Recognition of a mycobacterial DNA-binding protein by an antibody Fv

The target is a DNA-binding protein from Mycobacteriaceae, or possibly one domain of it: MNTSPPETAGPKEVAAVLHTTEQGLAQMRYRGMGPKFIKVNRKVLYRWSDVNAYLDANTVQRTDGPRGIA

The starting Fv has these heavy and light chains: VH: QVQLQQWGAGLLKPSETLSLTCAVYGGSLRGYNWSWIRQPPGKGLEWIGEINHSGITLYNPSLKSRVTISVDTSKNQFSLKLSSVTAADTAVYYCARLALLSGMLTLDNWGQGTLVTVSS VL: DVVMTQSPLSLPVTPGEPASISCRSSQSLVDSNGKTYVDWYLQKPGQSPQLLIYLTSKRASGVPDRFSGSGSGTDFTLKISRVEAEDVGVYYCMQVGGTSITFGQGTKVEIK

Folding the sequences together gives this model.
């Protein structure tokens, strides 16, 4: 039986993928930056599709190039 | 490279509304927050607030009742309005980009500054 | 709100000598992983502030290695190993980890 990766993840997993800290990620959430997230009571979840969309939107071909075009 | 250029009226009377615009060249508004900071003559820096490309704002609580920051994505610009100005609002006003750099947020690009003087 | 307090506020220097600027926060700025998030900016005479140091100790692009940042908890330091004439200006520490972005009062570095 092979299991798919969970469709959602916590801040710890997402911070690792983004090469940031949980507090850096929390600051992004507070300021309306970074991947979209799901807030359930006091807990935060991310859909991997939203994390990937964030990464896609910030993909460039050269330093200081347009984001999300390439 | 990204460049921020700002403009607006530099001389106001008390009770008027301060209005400044910052244009972003060489990059997108998306993926960053866009900040306004001010510096009274001979004094330090005070963060006013910020906005993202979707129009979500965050304001310094000491100024929140008088501040409006807006974004115009079609022009790649964002703006500051500060209502009911007094002489205490005389300052150089800067726009700046808040960017994620090595896992934390920083103000990595600043506009040239606009002196706004409120007459007595 | 996190208050950032710099010392000294005025720092006359002789070129070639070291300089040190202190910044203290009213609250701990160390996250649960031991990372810190203090930035340093330099505002040269007549210019906008420019990023010098971020994440407490990382130099921004183009910043000479004579500049170094350190600290943790509530105490942070910017050091210049050998001051050059181009280093004059006002240095600000800044934090993002609170509810607002806040700056220290500034330290004016000038040639004596």
């Amino acid at each position: 039986m092979n299991t798919s990766p969970p469709e959602t993840a916590g801040p710890k997993e997402v911070a690792a993928v983004l090469h940031t800290t949980e507090q850096g990620l929390a600051q992004m959430r507070y300021r309306g930056m970074g991947p979209k997230f799901i807030k359930v009571n006091r807990k935060v979840l991310y859909r991997w599709s939203d994390v990937n969309a964030y990464l896609d939107a910030n993909t460039v071909q050269r330093t200081d190039g347009p984001r999300g075009i390439a | 490279q990204v460049q921020l250029q700002q403009w607006g009226a530099g001389l106001l009377k008390p009770s008027e509304t301060l209005s400044l615009t910052c244009a972003v060249y060489g990059g997108s508004l998306r993926g960053y927050n866009w900040s306004w900071i001010r510096q009274p003559p001979g004094k330090g820096l005070e963060w006013i607030g910020e906005i993202n490309h979707s129009g979500i704002t965050l304001y310094n609580p000491s100024l929140k009742s008088r501040v409006t920051i807006s974004v115009d994505t079609s022009k790649n610009q964002f703006s500051l309005k500060l209502s009911s100005v007094t002489a205490a609002d005389t300052a150089v006003y800067y726009c700046a980009r808040l960017a994620l750099l090595s896992g934390m947020l920083t103000l990595d690009n600043w506009g040239q500054g606009t002196l706004v003087t409120v007459s007595s | 709100d996190v208050v950032m307090t710099q010392s000294p506020l005025s720092l006359p220097v002789t070129p070639g000598e070291p300089a040190s600027i202190s910044c203290r926060s009213s609250q701990s700025l160390v996250d649960s992983n031991g990372k810190t998030y203090v930035d340093w900016y330099l505002q040269k005479p007549g210019q906008s502030p420019q990023l010098l140091i971020y994440l407490t100790s990382k130099r921004a692009s183009g910043v000479p290695d004579r500049f170094s940042g350190s600290g943790s908890g509530t105490d942070f330091t910017l050091k210049i190993s050998r001051v050059e004439a181009e280093d004059v200006g006002v240095y600000y520490c800044m934090q993002v980890g609170g509810t607002s972005i806040t700056f220290g009062q500034g330290t004016k570095v000038e040639i004596k």

The site centers on a helical stretch of the target from E22 to R31, flanked by loop residues T20, T21, G32 and M33. At the outset, heavy E50 forms a salt bridge with target R31, heavy L100 and L105 lie against target M28 and M33 respectively, and heavy Y32 meets target R67. The light chain runs from target T21 to R31.

Numbering is sequential along each chain. All structures are computed, and every statement about binding is a prediction drawn from a modeled interface rather than a measurement.

1. Following heavy N52->G + heavy L100->G + light D31->N, predicted affinity decreases relative to the starting design. The glycines remove side chains that hydrogen-bond to the target G32 backbone and cover target M28, while the light chain loses a charge beside target Q23. No reliable pose emerges to show which loss matters.

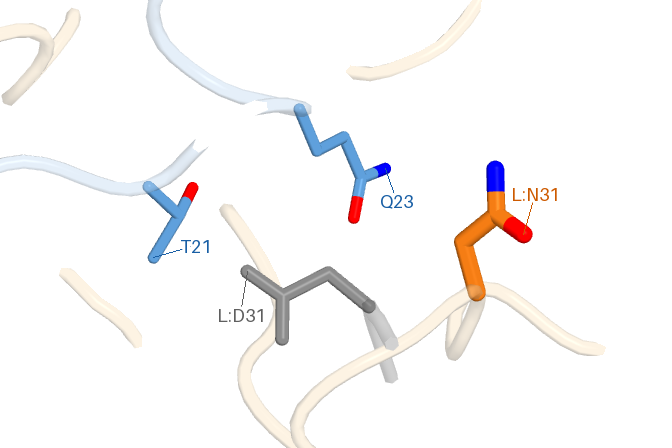
Light D31->N is shown with the old side chain in gray, the new one in orange, and target T21 and Q23 in blue. Dashes in these pictures mark polar contacts in a single prediction; the text goes by what most predictions agree on, which may be fewer bonds.

2. Heavy Y32->D + heavy N52->Q + light K35->T is predicted to weaken binding. The original residues contact target R67, G32 and T21 respectively. Aspartate might pair with arginine, but it lacks tyrosine's broad packing surface, and the new side chains cannot be placed with confidence.

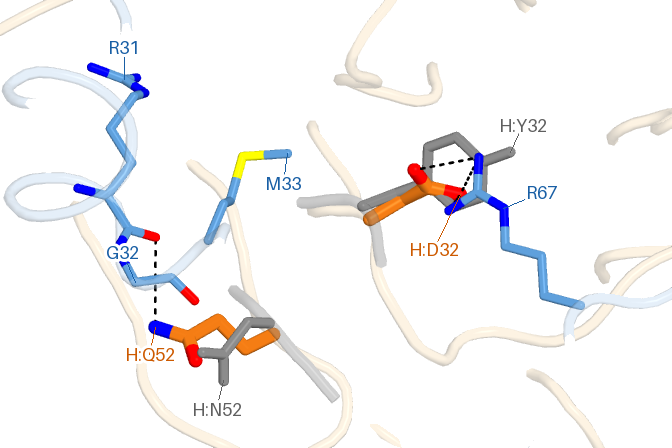
Heavy Y32->D and N52->Q are shown with target R31, G32, M33 and R67.

3. As a variant of the starting design, heavy G26->Q + light S32->T is predicted to bind about equally well. Both sit at the rim: heavy Q26 grazes target D64, as glycine does, and light T32 just reaches target E22. Heavy S28 gains contact with target R67, but the starting design is retained.

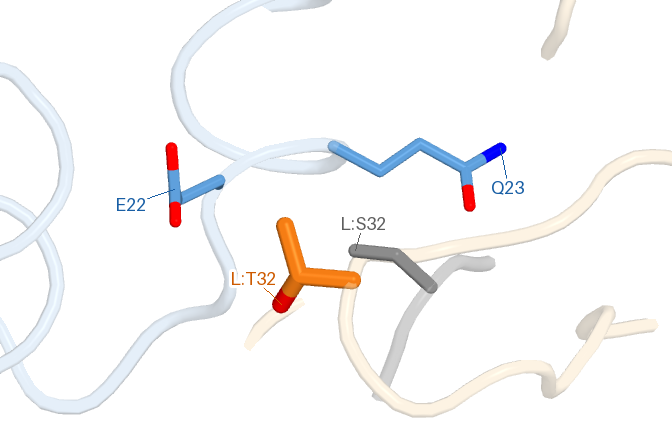
Light S32->T is shown with target E22 and Q23.

4. On this prediction, heavy L100->I + light G98->L would make binding stronger. In CDR-H3, isoleucine keeps target M28 and adds M33. In CDR-L3, where glycine offers little contact, leucine covers target A26, Q27 and Y30. The backbones of light G97, L98 and S100 now hydrogen-bond to target R31, although some contacts lapse, including the bond from light G97 to target Q27. Fuller burial of the helix plausibly explains the gain, and both substitutions are carried forward.

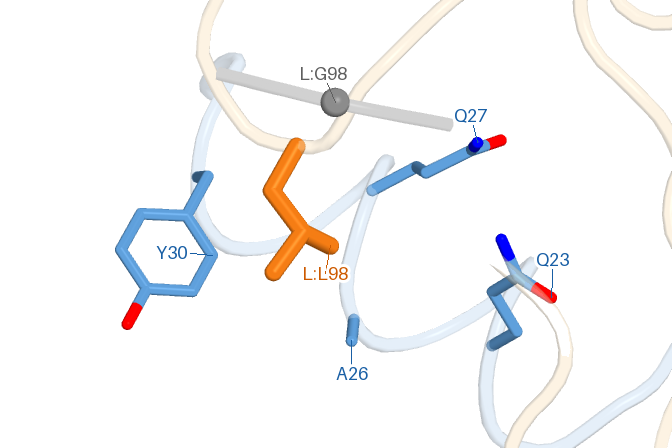
Light G98->L is shown with target Q23, A26, Q27 and Y30, the old binder overlaid on the new pose.

5. After heavy N33->V + heavy L58->N, predicted affinity stays near that of the best design so far. Valine packs against target R31 and M33 but loses asparagine's hydrogen bond to the R31 backbone, which heavy N52 takes up, perhaps in compensation. Heavy position 58 trades target R31 for Y30. Neither substitution is kept.

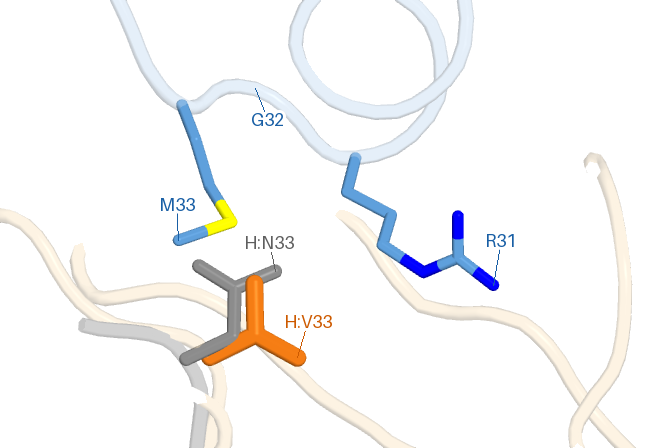
Heavy N33->V is shown with target R31, G32 and M33.

6. Heavy S28->F + heavy R97->H greatly weakens predicted binding. Neither original residue touches the target consistently, and the variant has no dependable pose, so contacts do not explain the result. Heavy R97, at the base of CDR-H3, may support the loop's shape.

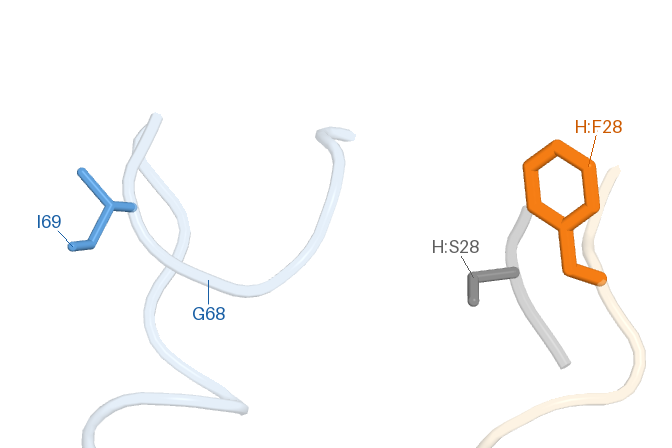
Heavy S28->F is shown with target G68 and I69.

7. As a variant of the best design so far, heavy R97->S + light D31->F is a far weaker predicted binder. Light D31 only brushes target Q23 at this stage, and the variant's pose is uncertain. A second loss involving heavy R97 fits a structural role, although phenylalanine may also suit this polar patch poorly.

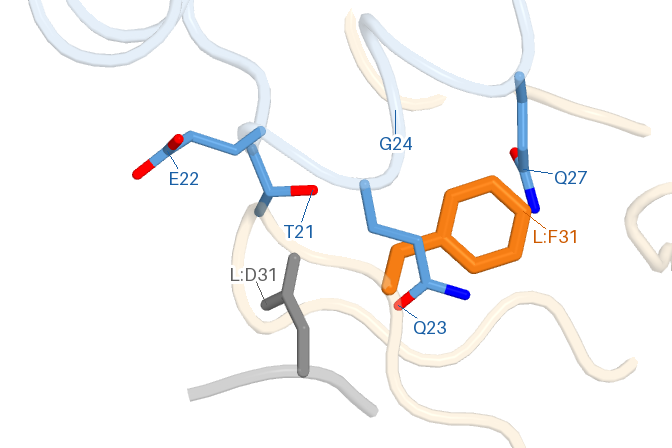
Light D31->F is overlaid on the earlier pose, with target T21 through G24 and Q27.

8. On this prediction, heavy R30->D + light N33->D would strengthen binding. Neither original residue has a steady partner. Heavy D30 now lightly touches target R67, and light D33 rests against target T21. Exchanging a positive charge for a negative one near an arginine may help even without a salt bridge. Both substitutions are kept.

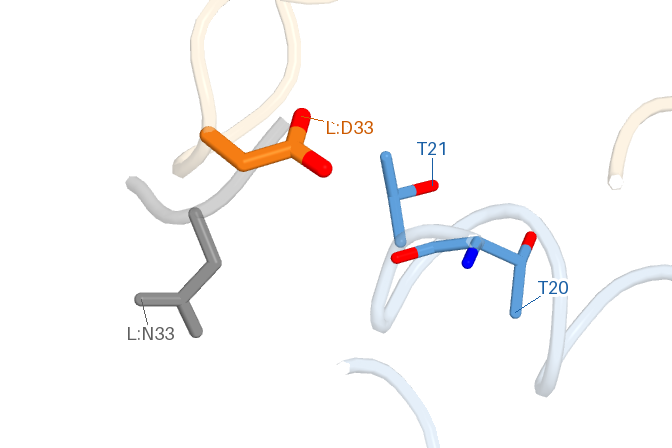
Light N33->D is shown with target T20 and T21, the old binder overlaid on the new pose.

9. With heavy N33->F + light S32->G, computed affinity decreases. Phenylalanine lies against target R31 and M33 but cannot make asparagine's hydrogen bond. Heavy E50 stops packing against target R31 and heavy N52 loses its bond to target G32, which suggests crowding. Light G32 remains marginal, while neighboring D33 leaves target T21.

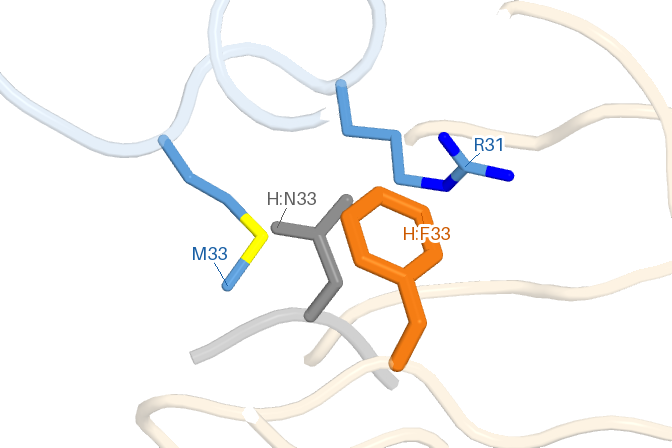
Heavy N33->F is shown with target R31 and M33.

10. Heavy N33->M + light G97->D is expected to weaken binding greatly. As in the phenylalanine variant, the asparagine's hydrogen bond and the same heavy E50 and N52 contacts disappear, again suggesting too much bulk. Light D97 keeps its backbone bond to target R31, but light L98 loses target Q27, so either substitution could contribute.

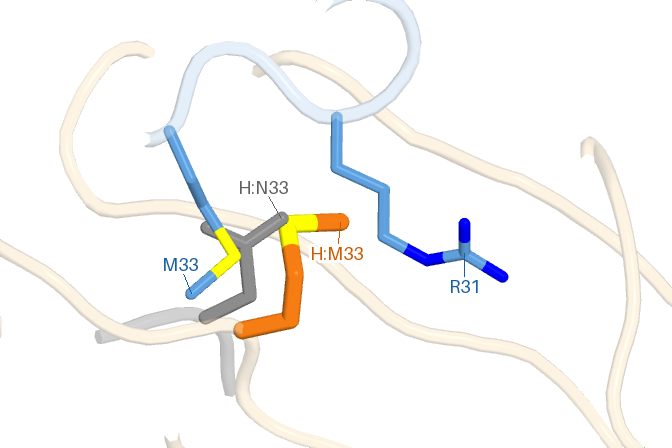
Heavy N33->M is shown with target R31 and M33.

11. The variant heavy G31->D + heavy N33->A + heavy M104->L is a stronger predicted binder than the best design so far. Where glycine scarcely reaches the target, heavy D31 hydrogen-bonds to the target G34 backbone and to Y54, against which it also packs. Heavy A33 makes only faint contact, and heavy N52 takes over the bond to the target R31 backbone. Heavy L104 sits more loosely against target G24 than methionine does. The new polar bonds may outweigh the lost packing, and all three substitutions go forward together.

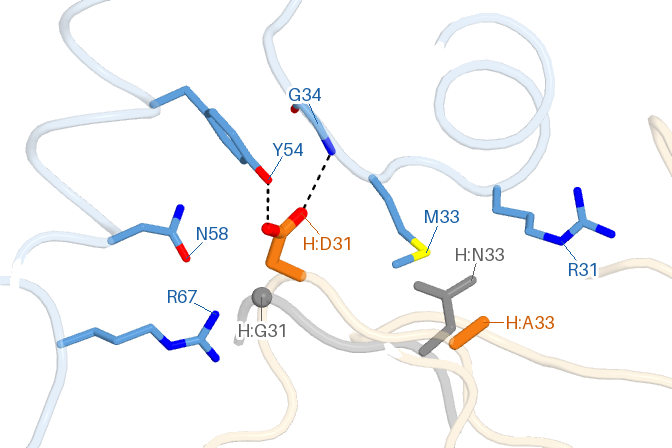
Heavy G31->D and N33->A are shown with target R31, M33, G34, Y54, N58 and R67.

12. On this prediction, heavy L58->N + light L29->H would leave binding about the same. Heavy N58 exchanges packing against target R31 for a hydrogen bond to the target Y30 backbone. Light position 29 stays off the target, though nearby light D31 and S32 lose bonds to target T21 and E22. Gains and losses appear to balance, and the variant is set aside.

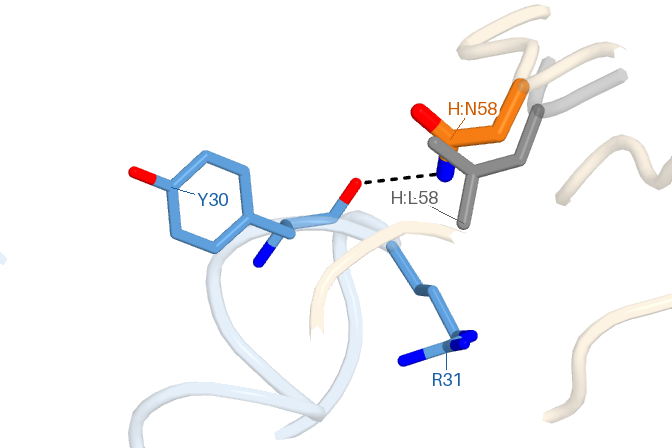
Heavy L58->N is shown with target Y30 and R31.

13. Following heavy L58->N + heavy I100->L + light D31->S, predicted affinity falls sharply. In the best design so far, light D31 hydrogen-bonds to target T21 and the Q23 backbone, whereas serine only packs against Q23. Heavy L100 still meets both target methionines, and heavy N58 makes little contact. The pose shifts, and heavy D31 gains a salt bridge to target R67 but loses its bond to G34.

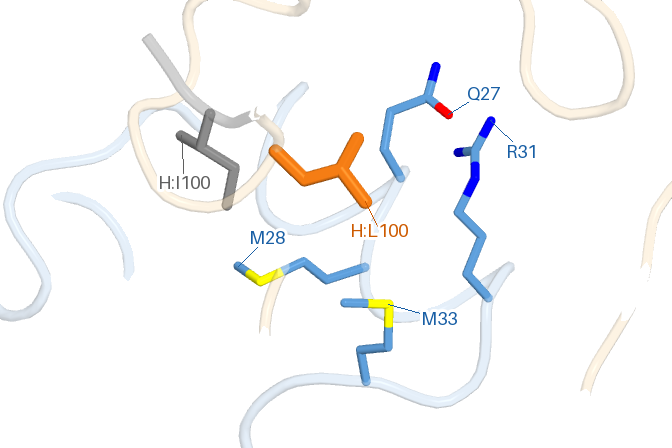
Heavy I100->L is shown with target Q27, M28, R31 and M33, the old binder overlaid on the new pose.

14. Heavy I100->L + light D31->S greatly weakens modeled binding. The preceding loss therefore does not require heavy L58->N. The pair alters both the packing over target M28 and M33 and the polar contact with target T21 and Q23, but yields no trustworthy pose to separate the effects.

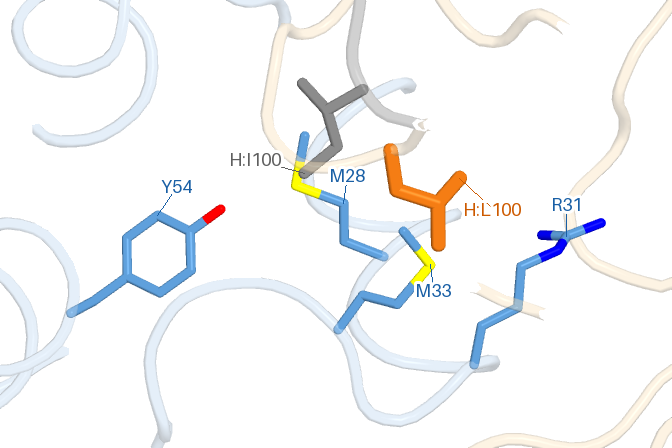
Heavy I100->L is overlaid on the earlier pose, with target M28, R31, M33 and Y54.

15. As a variant of the best design so far, light L29->H + light D31->S + light T36->S is predicted to be a much weaker binder. Light positions 29 and 36 have no steady target contact before or after. Light S31 hydrogen-bonds to target Q23, but both it and light D33 lose target T21. Light D31->S recurs in three large losses, suggesting that the short, neutral serine cannot replace aspartate, although it is never tested alone.

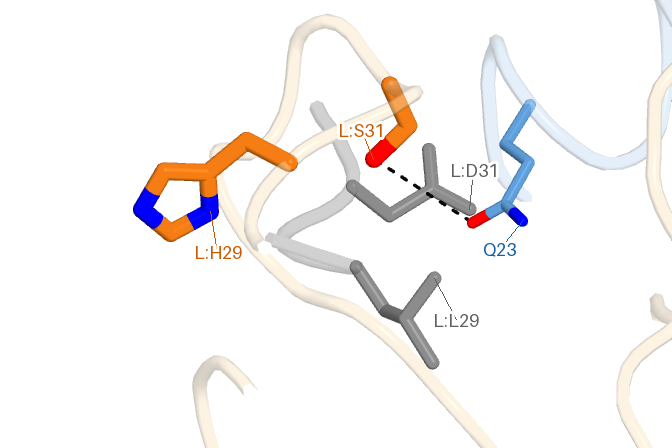
Light D31->S and L29->H are shown with target Q23, the old binder overlaid on the new pose.

16. On this prediction, heavy Y32->V + heavy I100->Y would make binding far weaker. Valine gives up the packing against target R67. Heavy Y100 keeps target M28 and bonds to T20 but leaves M33. CDR-H3 gains backbone bonds while light D31 and S32 lose hydrogen bonds, so the larger ring may be accommodated at the light chain's expense.

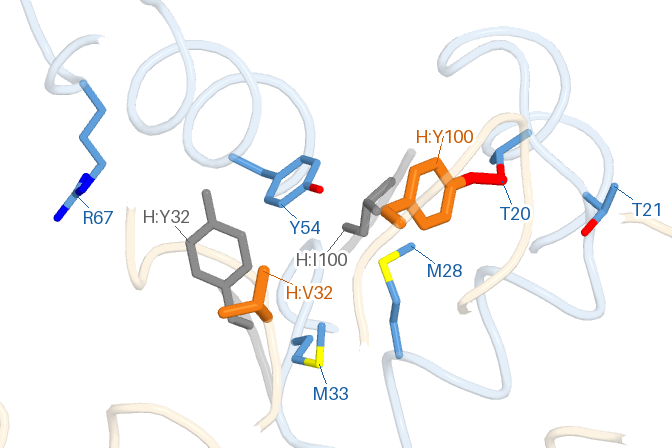
Heavy I100->Y and Y32->V are shown with target T20, T21, M28, M33, Y54 and R67.

17. After light Y37->R + light V96->I, computed affinity decreases steeply. Direct contacts do not account for this: light position 37 still grazes target T21, and position 96 keeps its backbone bond to target Q27. Light D31 and S32 lose bonds to the target Q23 and E22 backbones, suggesting an indirect disturbance of CDR-L1.

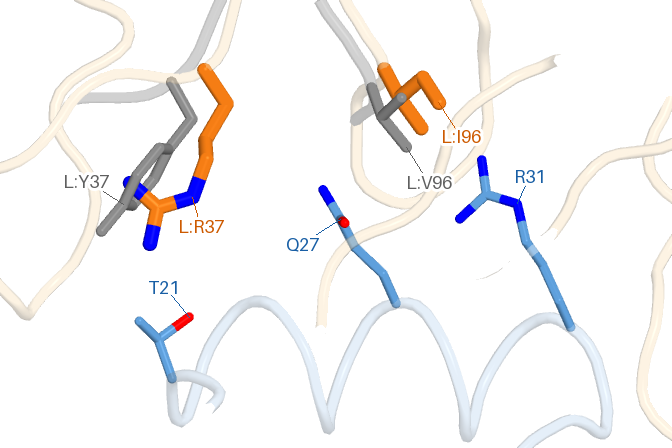
Light V96->I and Y37->R are shown with target T21, Q27 and R31.

18. Heavy Y32->K + heavy L98->F is predicted to weaken binding severely. Lysine replaces a ring lying against target R67 with a nearby positive charge, making repulsion a likely contributor. Heavy F98 packs against target R31 as leucine does, though a cost from its bulk cannot be excluded.

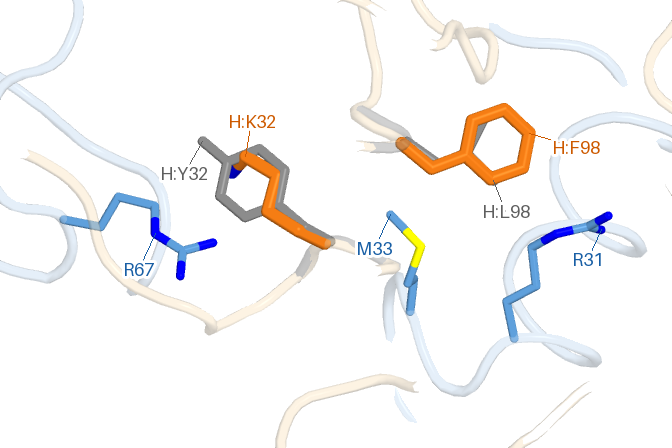
Heavy Y32->K and L98->F are shown with target R31, M33 and R67.

The best design overall is variant 11: VH: QVQLQQWGAGLLKPSETLSLTCAVYGGSLDDYAWSWIRQPPGKGLEWIGEINHSGITLYNPSLKSRVTISVDTSKNQFSLKLSSVTAADTAVYYCARLAILSGLLTLDNWGQGTLVTVSS VL: DVVMTQSPLSLPVTPGEPASISCRSSQSLVDSDGKTYVDWYLQKPGQSPQLLIYLTSKRASGVPDRFSGSGSGTDFTLKISRVEAEDVGVYYCMQVGLTSITFGQGTKVEIK

It carries heavy R30->D + G31->D + N33->A + L100->I + M104->L and light N33->D + G98->L. Its interface is modeled with confidence, and its predicted binding is far stronger than that of the starting design.

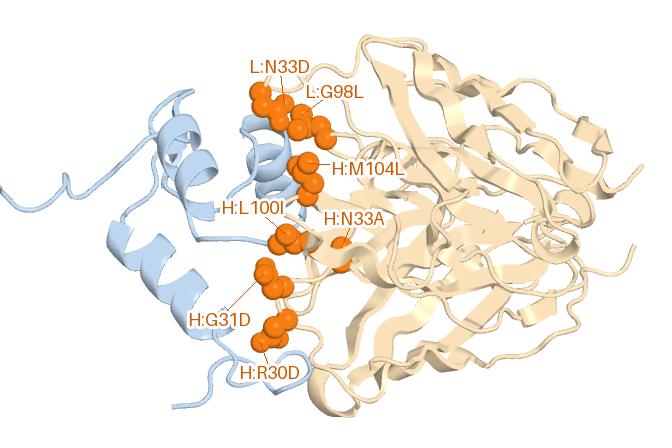
The final complex shows the target in pale blue, the binder in pale orange, and side chains that differ from the start as orange spheres.

The predictions favor a nonpolar center with polar, acidic flanks, although each positional preference is inferred from grouped substitutions. At the center, aliphatic heavy I100 and L105 cover the target methionines, and light L98 covers target A26, Q27 and Y30. Target R31 takes a salt bridge from heavy E50 and hydrogen bonds from the CDR-L3 backbone. On one flank, the favored residues are heavy D30 and aromatic Y32 beside target R67, with heavy D31 bonding to target G34 and Y54. On the other, they are light D31 and D33 at target T21.

The predictions disfavor bulk at heavy position 33, positive charge near target R67, and replacement of heavy Y32, heavy I100 or light D31. They also favor preserving heavy R97 and light Y37, which have little or no contact with the target but may hold the binding loops in place.